# Reshaping a nanobody against a PH domain-containing protein

The starting design is a nanobody lying across a helical surface of a PH domain-containing protein from Gammaproteobacteria.

Target sequence, possibly a single domain: MKLRWSDRSTDDLAEIYWYIARNNPQNAKQWVDKLRKRARDAAHSALIGRIVPELGQADIREVFVEHYRIVYRVEDDGISVLTVFEGHRVLKL

Starting nanobody: EVQLLESGGGLVQPGGSLRLSCAASGFTSNGYLWSWVRQAPGKGPEWVSGITGFRGTTYYADSVKGRFTISRDNSKNTLYLQMNSLRAEDTAVYYCARLEGGPRSGPREYRGQGTLVTVSS

The predicted pose of the binder on its target:
């Protein structure tokens, strides 16, 4: 099982950290850790995530932590996280 | 041992400019997020600006947008904050903060000792 993070998804986590830390610094680390854990769980069972409805591609799936979407590509030996963002935003890959 | 050392603070008149620097040493990567945090007398910390480690995407608090510019020079391992059109409300100790760890190992924050900026007539 492998979990890979694209450069974009790594920067997305940094952005989430920054915006949460503005209001609640202790909470920012916990939220980023929660997103990381959810992605790790998806790597163990990659097809449990739903097909991203905007794309309709069987190998591009997503899981959620509350209103955050974790969008990933299914690979032979795990997943690659493509982006992480709040669900009210428009998906751009 | 890792260190962050801020410099460039001082006394400046309203409307003036300053450039802050933060020299990093002992880090083995470019960091996950590098940011400036300020603390005015009698107030809590305010995150002013940040720059991400991979694409260099920049973020600003609304209170400084259009006046402050964050940048970095990886060859010098140095973070900068260009502050223009300074106001009395910008008076604060400015701290450099660096987030290490990335998505694999979880975030860990380092912060320097700060540099004082005073905007006053």
């Amino acid at each position: 099982m492998k979990l890979r993070w694209s450069d974009r998804s790594t920067d997305d986590l940094a952005e989430i950290y920054w915006y949460i830390a503005r209001n609640n610094p202790q909470n920012a680390k916990q939220w980023v850790d929660k997103l990381r854990k959810r992605a790790r769980d998806a790597a163990h069972s990659a097809l449990i995530g739903r097909i991203v409805p905007e794309l309709g591609q069987a190998d591009i799936r997503e899981v959620f932590v509350e209103h955050y979407r974790i969008v990933y590509r299914v690979e032979d030996d795990g997943i690659s996280v493509l982006t992480v963002f709040e669900g009210h935003r428009v998906l751009k890959l | 041992e890792v260190q962050l050392l801020e410099s460039g603070g001082g006394l400046v008149q309203p409307g003036g400019s300053l450039r802050l620097s933060c020299a990093a040493s002992g880090f083995t990567s470019n960091g996950y997020l590098w940011s400036w945090v300020r603390q005015a007398p009698g107030k809590g910390p305010e995150w002013v600006s940040g720059i991400t480690g991979f694409r260099g995407t920049t973020y600003y608090a609304d209170s400084v947008k259009g006046r402050f510019t964050i940048s970095r020079d990886n060859s010098k391992n140095t973070l900068y904050l260009q502050m223009n059109s300074l106001r009395a409300e910008d008076t604060a100790v400015y701290y450099c903060a660096r987030l290490e760890g990335g998505p694999r190992s979880g975030p860990r924050e380092y912060r320097g000792q700060g540099t004082l900026v005073t905007v006053s007539s």

Residues are numbered sequentially along each chain, without an antibody numbering scheme. Every structure and binding outcome here is predicted, and none has been measured.

The nanobody's CDR2 gathers around target Asp11, which hydrogen bonds to Thr52 and to the backbone at Phe54 and Arg55. Target Trp18 is covered by Leu33 of CDR1, Tyr59 of CDR2 and framework Trp47. CDR3 rests Leu99 and Pro107 against target Tyr17 and offers backbone hydrogen bonds to target Arg36. Each round makes replacements in the template, meaning the best design so far.

## Round 1: tyrosine 32 to isoleucine

Changing tyrosine 32 to isoleucine in CDR1 leaves predicted binding about the same, and the template stands. The ring lies against target Thr10, Leu13 and Ala14, whereas isoleucine reaches only the last two. Elsewhere, binder Leu33 picks up target Tyr17 while binder Pro103 loses several contacts, so gains and losses may cancel.

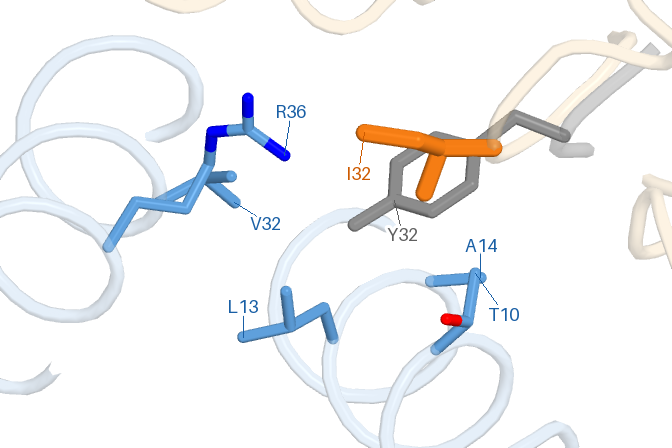
Tyrosine 32 (old, gray) to isoleucine (new, orange), with target residues including Thr10, Leu13 and Ala14 in blue. Only one of the repeated predictions is pictured each time, with dashes for its possible hydrogen bonds; the discussion ignores those that don't recur across predictions.

## Round 2: serine 105 to glycine

The variant taking serine 105 to glycine in CDR3 is predicted to bind worse and is dropped. Serine only grazes target Arg36, and glycine does little more. Nearby, however, binder Pro103 loses its packing on target Trp5 and Thr10 and its backbone bond to Arg36. Glycine's extra freedom may unsettle the loop.

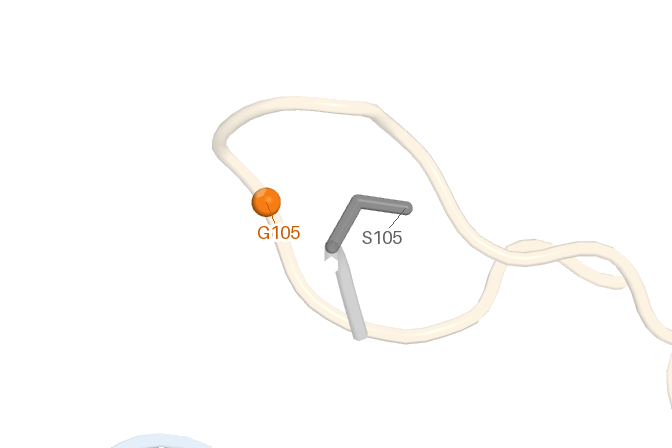
Serine 105 to glycine, with the old binder laid onto the new pose.

## Round 3: glycine 106 to serine

One position along, glycine 106 to serine is predicted to stabilize the complex. Where glycine merely brushes the target, serine hydrogen bonds to its Lys29 and Asp33, as suits a residue whose hydroxyl can both accept and donate. The backbone of binder Ser105 also gains a bond to target Arg36. These polar links plausibly explain the gain, and Ser106 enters the template.

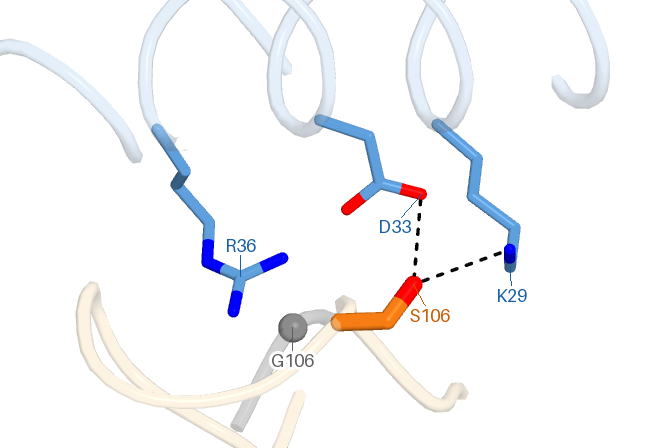
Glycine 106 to serine, beside target Lys29, Asp33 and Arg36.

## Round 4: proline 103 to arginine

With proline 103 to arginine in CDR3, the nanobody is expected to be a weaker binder. Both residues lean on target Trp5 and Thr10. Arginine adds hydrogen bonds to Thr10 and the Trp5 backbone but gives up the backbone bond to target Arg36. The new bonds may not repay the loss of proline's rigidity, and proline stays.

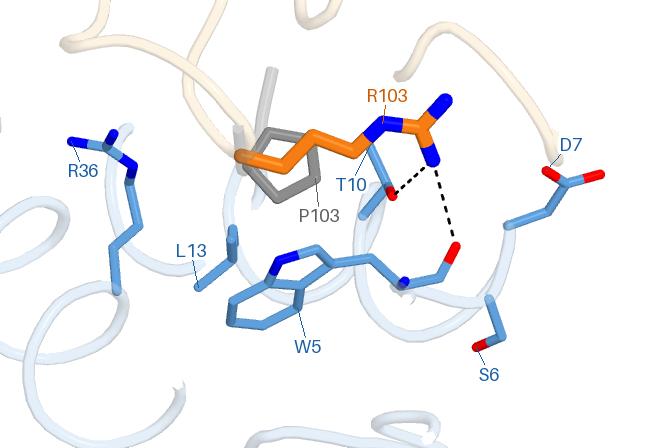
Proline 103 to arginine, with target Trp5, Thr10, Leu13 and Arg36.

## Round 5: serine 105 to threonine

Serine 105 to threonine makes no appreciable difference to predicted binding, so the template keeps serine. Either residue bonds to target Arg36 through the CDR3 backbone, and the added methyl group finds no new partner.

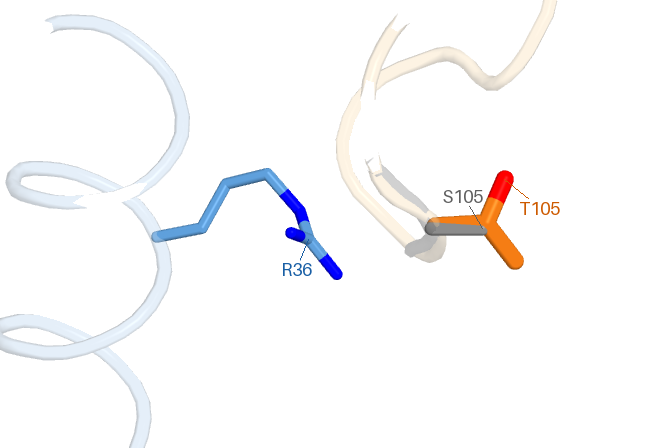
Serine 105 to threonine, next to target Arg36.

## Round 6: serine 105 to tryptophan and glutamate 109 to tyrosine

Two CDR3 replacements, serine 105 to tryptophan and glutamate 109 to tyrosine, are together predicted to destabilize the complex severely. In the template, Ser105 bonds to target Arg36 and Glu109 just reaches target Tyr17. The variant cannot be placed reliably, so its contacts are unknown. Two large rings may be more than this loop accommodates, though neither can be blamed alone. Both are discarded.

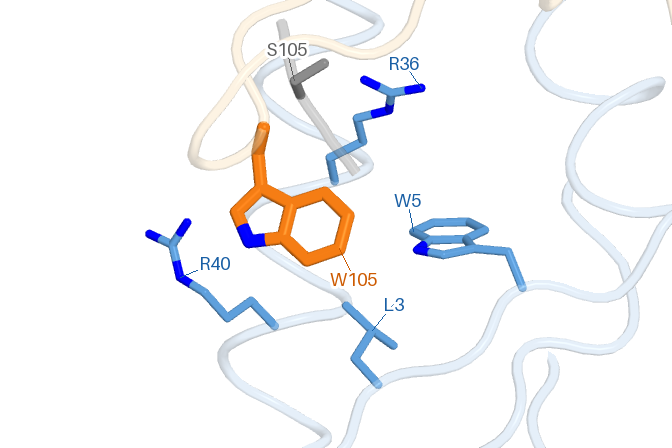
Serine 105 to tryptophan, with target Leu3, Trp5, Arg36 and Arg40.

## Round 7: proline 103 to leucine

Taking proline 103 to leucine gives a design predicted to bind far worse, and it is set aside. Leucine retains the packing on target Trp5 and Thr10 and the backbone bond to Arg36, while CDR2 gains one contact and loses another. The contacts do not explain so large a drop. Since arginine also fares poorly here, proline's restraint on the backbone is probably what matters.

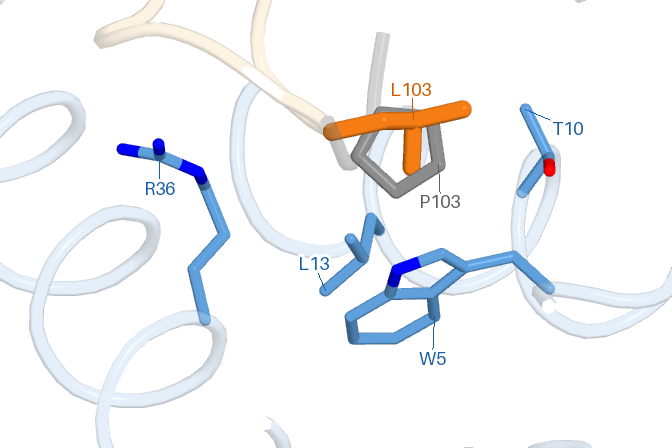
Proline 103 to leucine, among target Trp5, Thr10, Leu13 and Arg36.

## Round 8: phenylalanine 54 to tyrosine

In CDR2, phenylalanine 54 to tyrosine is expected to give an equally good binder. Both rings sit on target Asp7 and Thr10, with the same backbone bond to Asp11. The hydroxyl adds no contact despite its polar surroundings, and the template is unchanged.

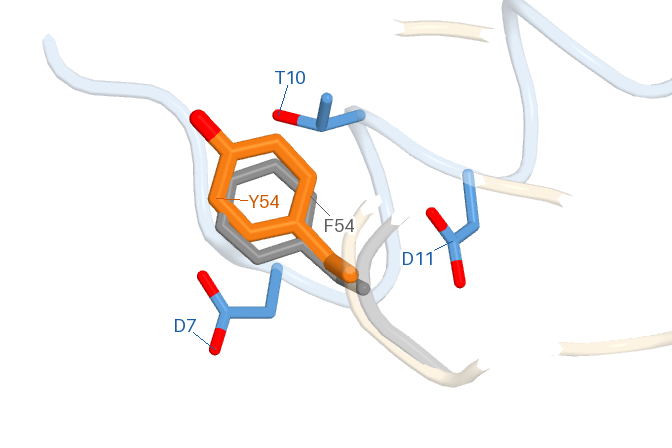
Phenylalanine 54 to tyrosine, by target Asp7, Thr10 and Asp11.

## Round 9: threonine 52 to glutamine

Threonine 52 to glutamine, also in CDR2, is predicted to destabilize the complex. Threonine hydrogen bonds to target Asp11 and nestles against it and Ala14. Glutamine bonds to the Asp11 backbone and loses Ala14. Its longer, more flexible side chain seems ill suited to such a close approach, and threonine remains.

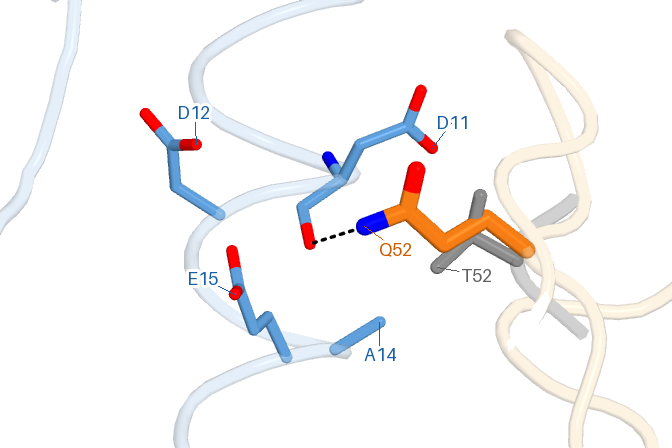
Threonine 52 to glutamine, with target Asp11, Asp12, Ala14 and Glu15.

## Round 10: tyrosine 59 to histidine and proline 107 to arginine

Combining tyrosine 59 to histidine in CDR2 with proline 107 to arginine in CDR3 is expected to make a far weaker binder. Tyr59 normally spreads over target Glu15, Trp18 and Tyr19, and Pro107 over target Tyr17, Lys29 and Val32. No trustworthy binding arrangement emerges for the variant. More polar side chains may disrupt both packing patches, but their effects cannot be separated, and neither is kept.

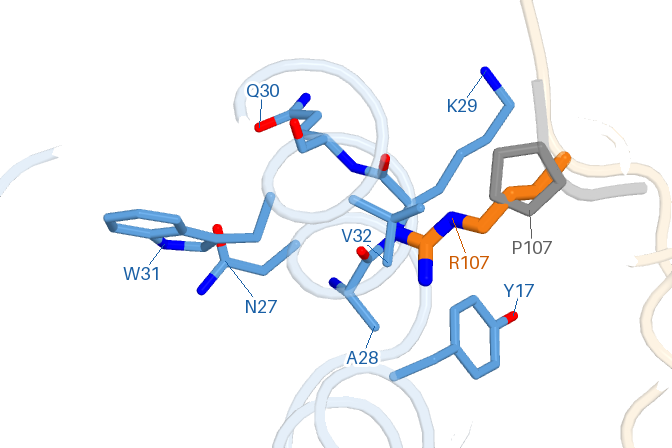
Proline 107 to arginine, with the variant laid onto the earlier pose near target Tyr17, Lys29 and Val32.

## Round 11: threonine 52 to histidine

With threonine 52 to histidine, the nanobody is predicted to bind much worse, and the template holds. Like glutamine, histidine bonds to the backbone of target Asp11 and loses Ala14, although it also reaches Glu15. Binder Arg55 loses its salt bridge to target Asp12, and binder Trp47 leaves target Pro25. Both replacements at position 52 suggest that there is little room for anything larger than threonine.

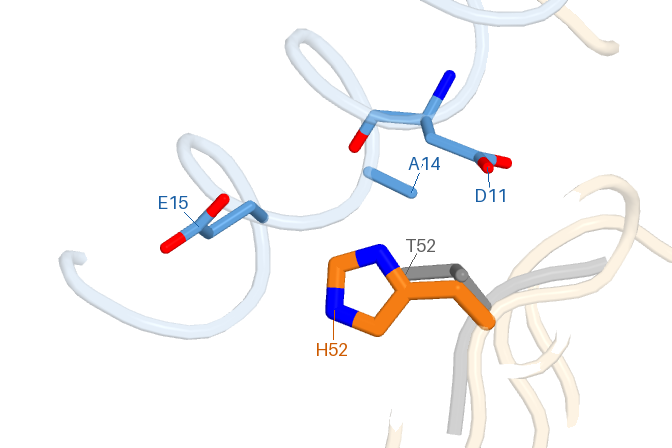
Threonine 52 to histidine, beside target Asp11, Ala14 and Glu15.

## Round 12: glycine 53 to proline

Glycine 53 to proline in CDR2 is expected to yield a weaker binder and is not adopted. Proline presses on target Asp11, which glycine scarcely meets. However, binder Thr52 and Tyr59 lose target Ala14 and Tyr19 respectively, and binder Arg104 loses its backbone bond to target Arg36. The ring may force a loop shape that sits less well overall.

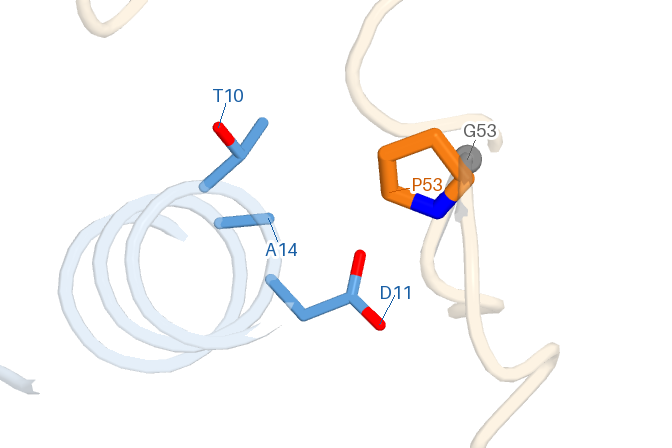
Glycine 53 to proline, with target Thr10, Asp11 and Ala14.

## Round 13: arginine 55 to asparagine and proline 103 to leucine

Pairing arginine 55 to asparagine with proline 103 to leucine is predicted to destabilize the complex greatly. Asparagine removes a positive charge close to target Arg8 and hydrogen bonds to Asp11, but forfeits the salt bridges to Asp11 and Asp12. Binder Leu103 holds only target Trp5. Leucine alone already carries a large predicted penalty, so asparagine's own effect is unclear. Neither goes forward.

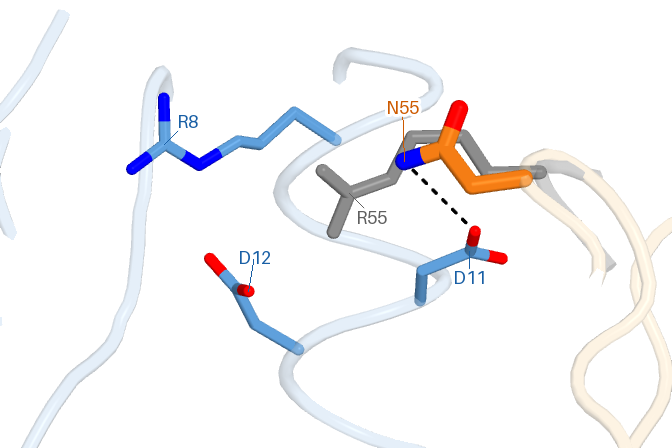
Arginine 55 to asparagine, near target Arg8, Asp11 and Asp12.

## Round 14: glycine 53 to alanine and arginine 104 to glycine

The design with glycine 53 to alanine and arginine 104 to glycine is predicted to bind better. In CDR2, Ala53 turns a glancing contact with target Asp11 into a backbone hydrogen bond, possibly through the amide hydrogen that proline lacks. Binder Tyr59 also gains a bond to target Glu15.

In CDR3, Gly104 gives up arginine's bond to the backbone of target Leu3 but keeps its own backbone bond to Arg36. Removing a positive charge near that target arginine might help. The credit cannot be divided, and both replacements join the template.

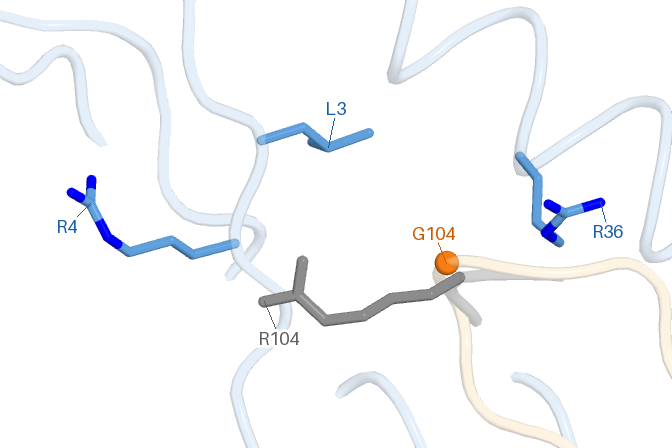
Arginine 104 to glycine, with target Leu3, Arg4 and Arg36.

## Round 15: glycine 101 to isoleucine

Changing glycine 101 to isoleucine in CDR3 is expected to produce a stronger binder. Glycine has no consistent contact, whereas isoleucine covers target Thr10, Leu13 and Ala14, taking over the first two from binder Tyr32. Binder Gly102 and Pro107 gain contacts with target Arg36, although binder Pro103 leaves target Trp5. A branched hydrocarbon suits this largely nonpolar patch, and burying it probably drives the gain. Ile101 is carried forward.

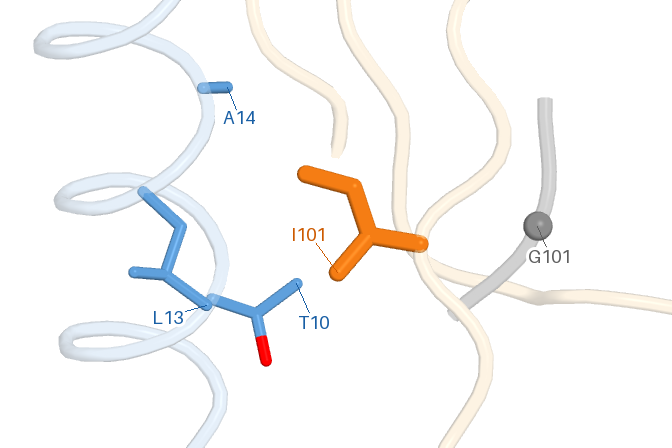
Glycine 101 to isoleucine, with target Thr10, Leu13 and Ala14.

## Round 16: serine 35 to isoleucine

After changing serine 35 to isoleucine in CDR1, the design is predicted to bind worse, so serine stays. Isoleucine packs against target Trp18, which serine hardly reaches. Yet binder Leu33 loses target Tyr17, and binder Glu109 loses its packing on target Tyr17 and Lys29. The extra bulk seems to win one contact by disturbing its neighbours.

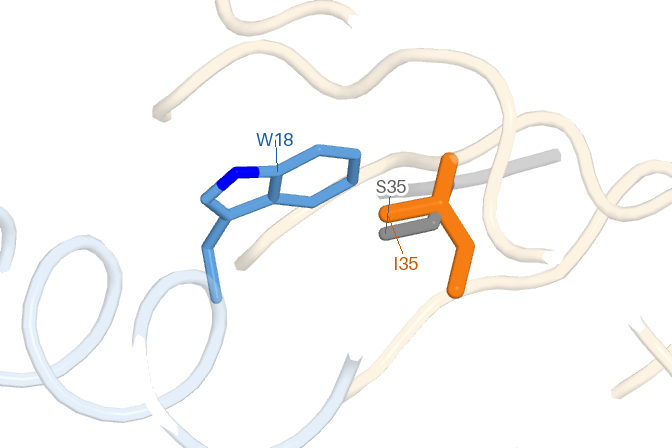
Serine 35 to isoleucine, beside target Trp18.

## Round 17: serine 106 to glycine

Returning serine 106 to glycine leaves predicted binding essentially level, and the template retains serine. The hydrogen bond to target Asp33 goes, but binder Pro107 now contacts that aspartate and binder Gly104 gains a backbone bond to target Arg36. Serine's earlier bond to target Lys29 is already absent from this template, so its value may have faded as the loop changed.

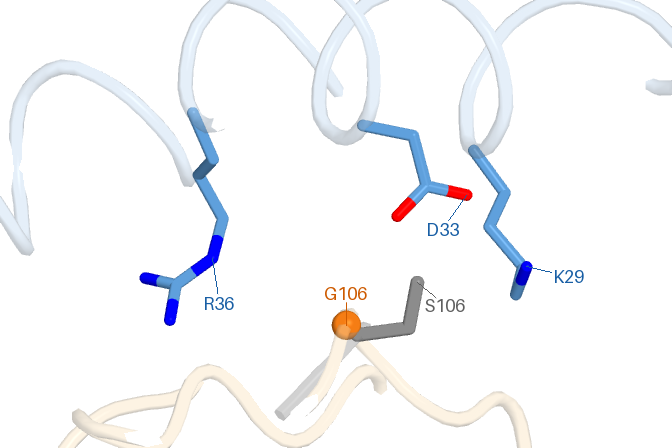
Serine 106 to glycine, with target Lys29, Asp33 and Arg36.

## The resulting design and what the target wants

The best design is the template from round 15, which is predicted to bind far better than the start and has a confidently modelled interface. It carries glycine 53 to alanine, glycine 101 to isoleucine, arginine 104 to glycine and glycine 106 to serine.

Final nanobody: EVQLLESGGGLVQPGGSLRLSCAASGFTSNGYLWSWVRQAPGKGPEWVSGITAFRGTTYYADSVKGRFTISRDNSKNTLYLQMNSLRAEDTAVYYCARLEIGPGSSPREYRGQGTLVTVSS

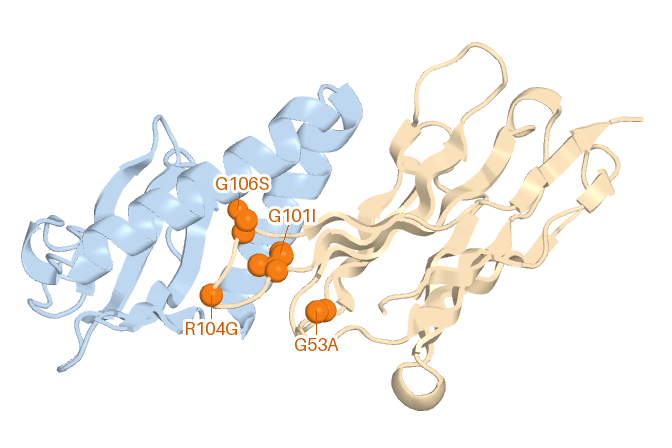
The whole final complex, with the target pale blue, the binder pale orange and side chains that differ from the start as orange spheres.

The predictions favor a CDR2 that fits closely around target Asp11, with compact threonine at 52 and backbone hydrogen bonds from 53 to 55. Alanine suits position 53, at least alongside glycine at 104, and either phenylalanine or tyrosine serves at 54.

They also favor a branched hydrophobic side chain at binder position 101 to cover target Thr10, Leu13 and Ala14. Binder Leu33, Trp47, Tyr59 and Leu99 supply aliphatic and aromatic packing around target Tyr17 and Trp18, and binder Glu109 hydrogen bonds to that tyrosine. Target Arg36 is held by the CDR3 backbone, which does best with proline at 103 and serine or threonine at 105. Serine at 106 offers a bond to target Asp33, though it appears dispensable in the final loop.

The predictions argue against larger residues at binder positions 35 and 52, proline at 53, glycine at 105 and giving up Pro103. They also disfavor aromatics at 105 and 109 together, and histidine at 59 paired with arginine at 107. On this surface, a new contact seems to help most when the surrounding loops keep their fit.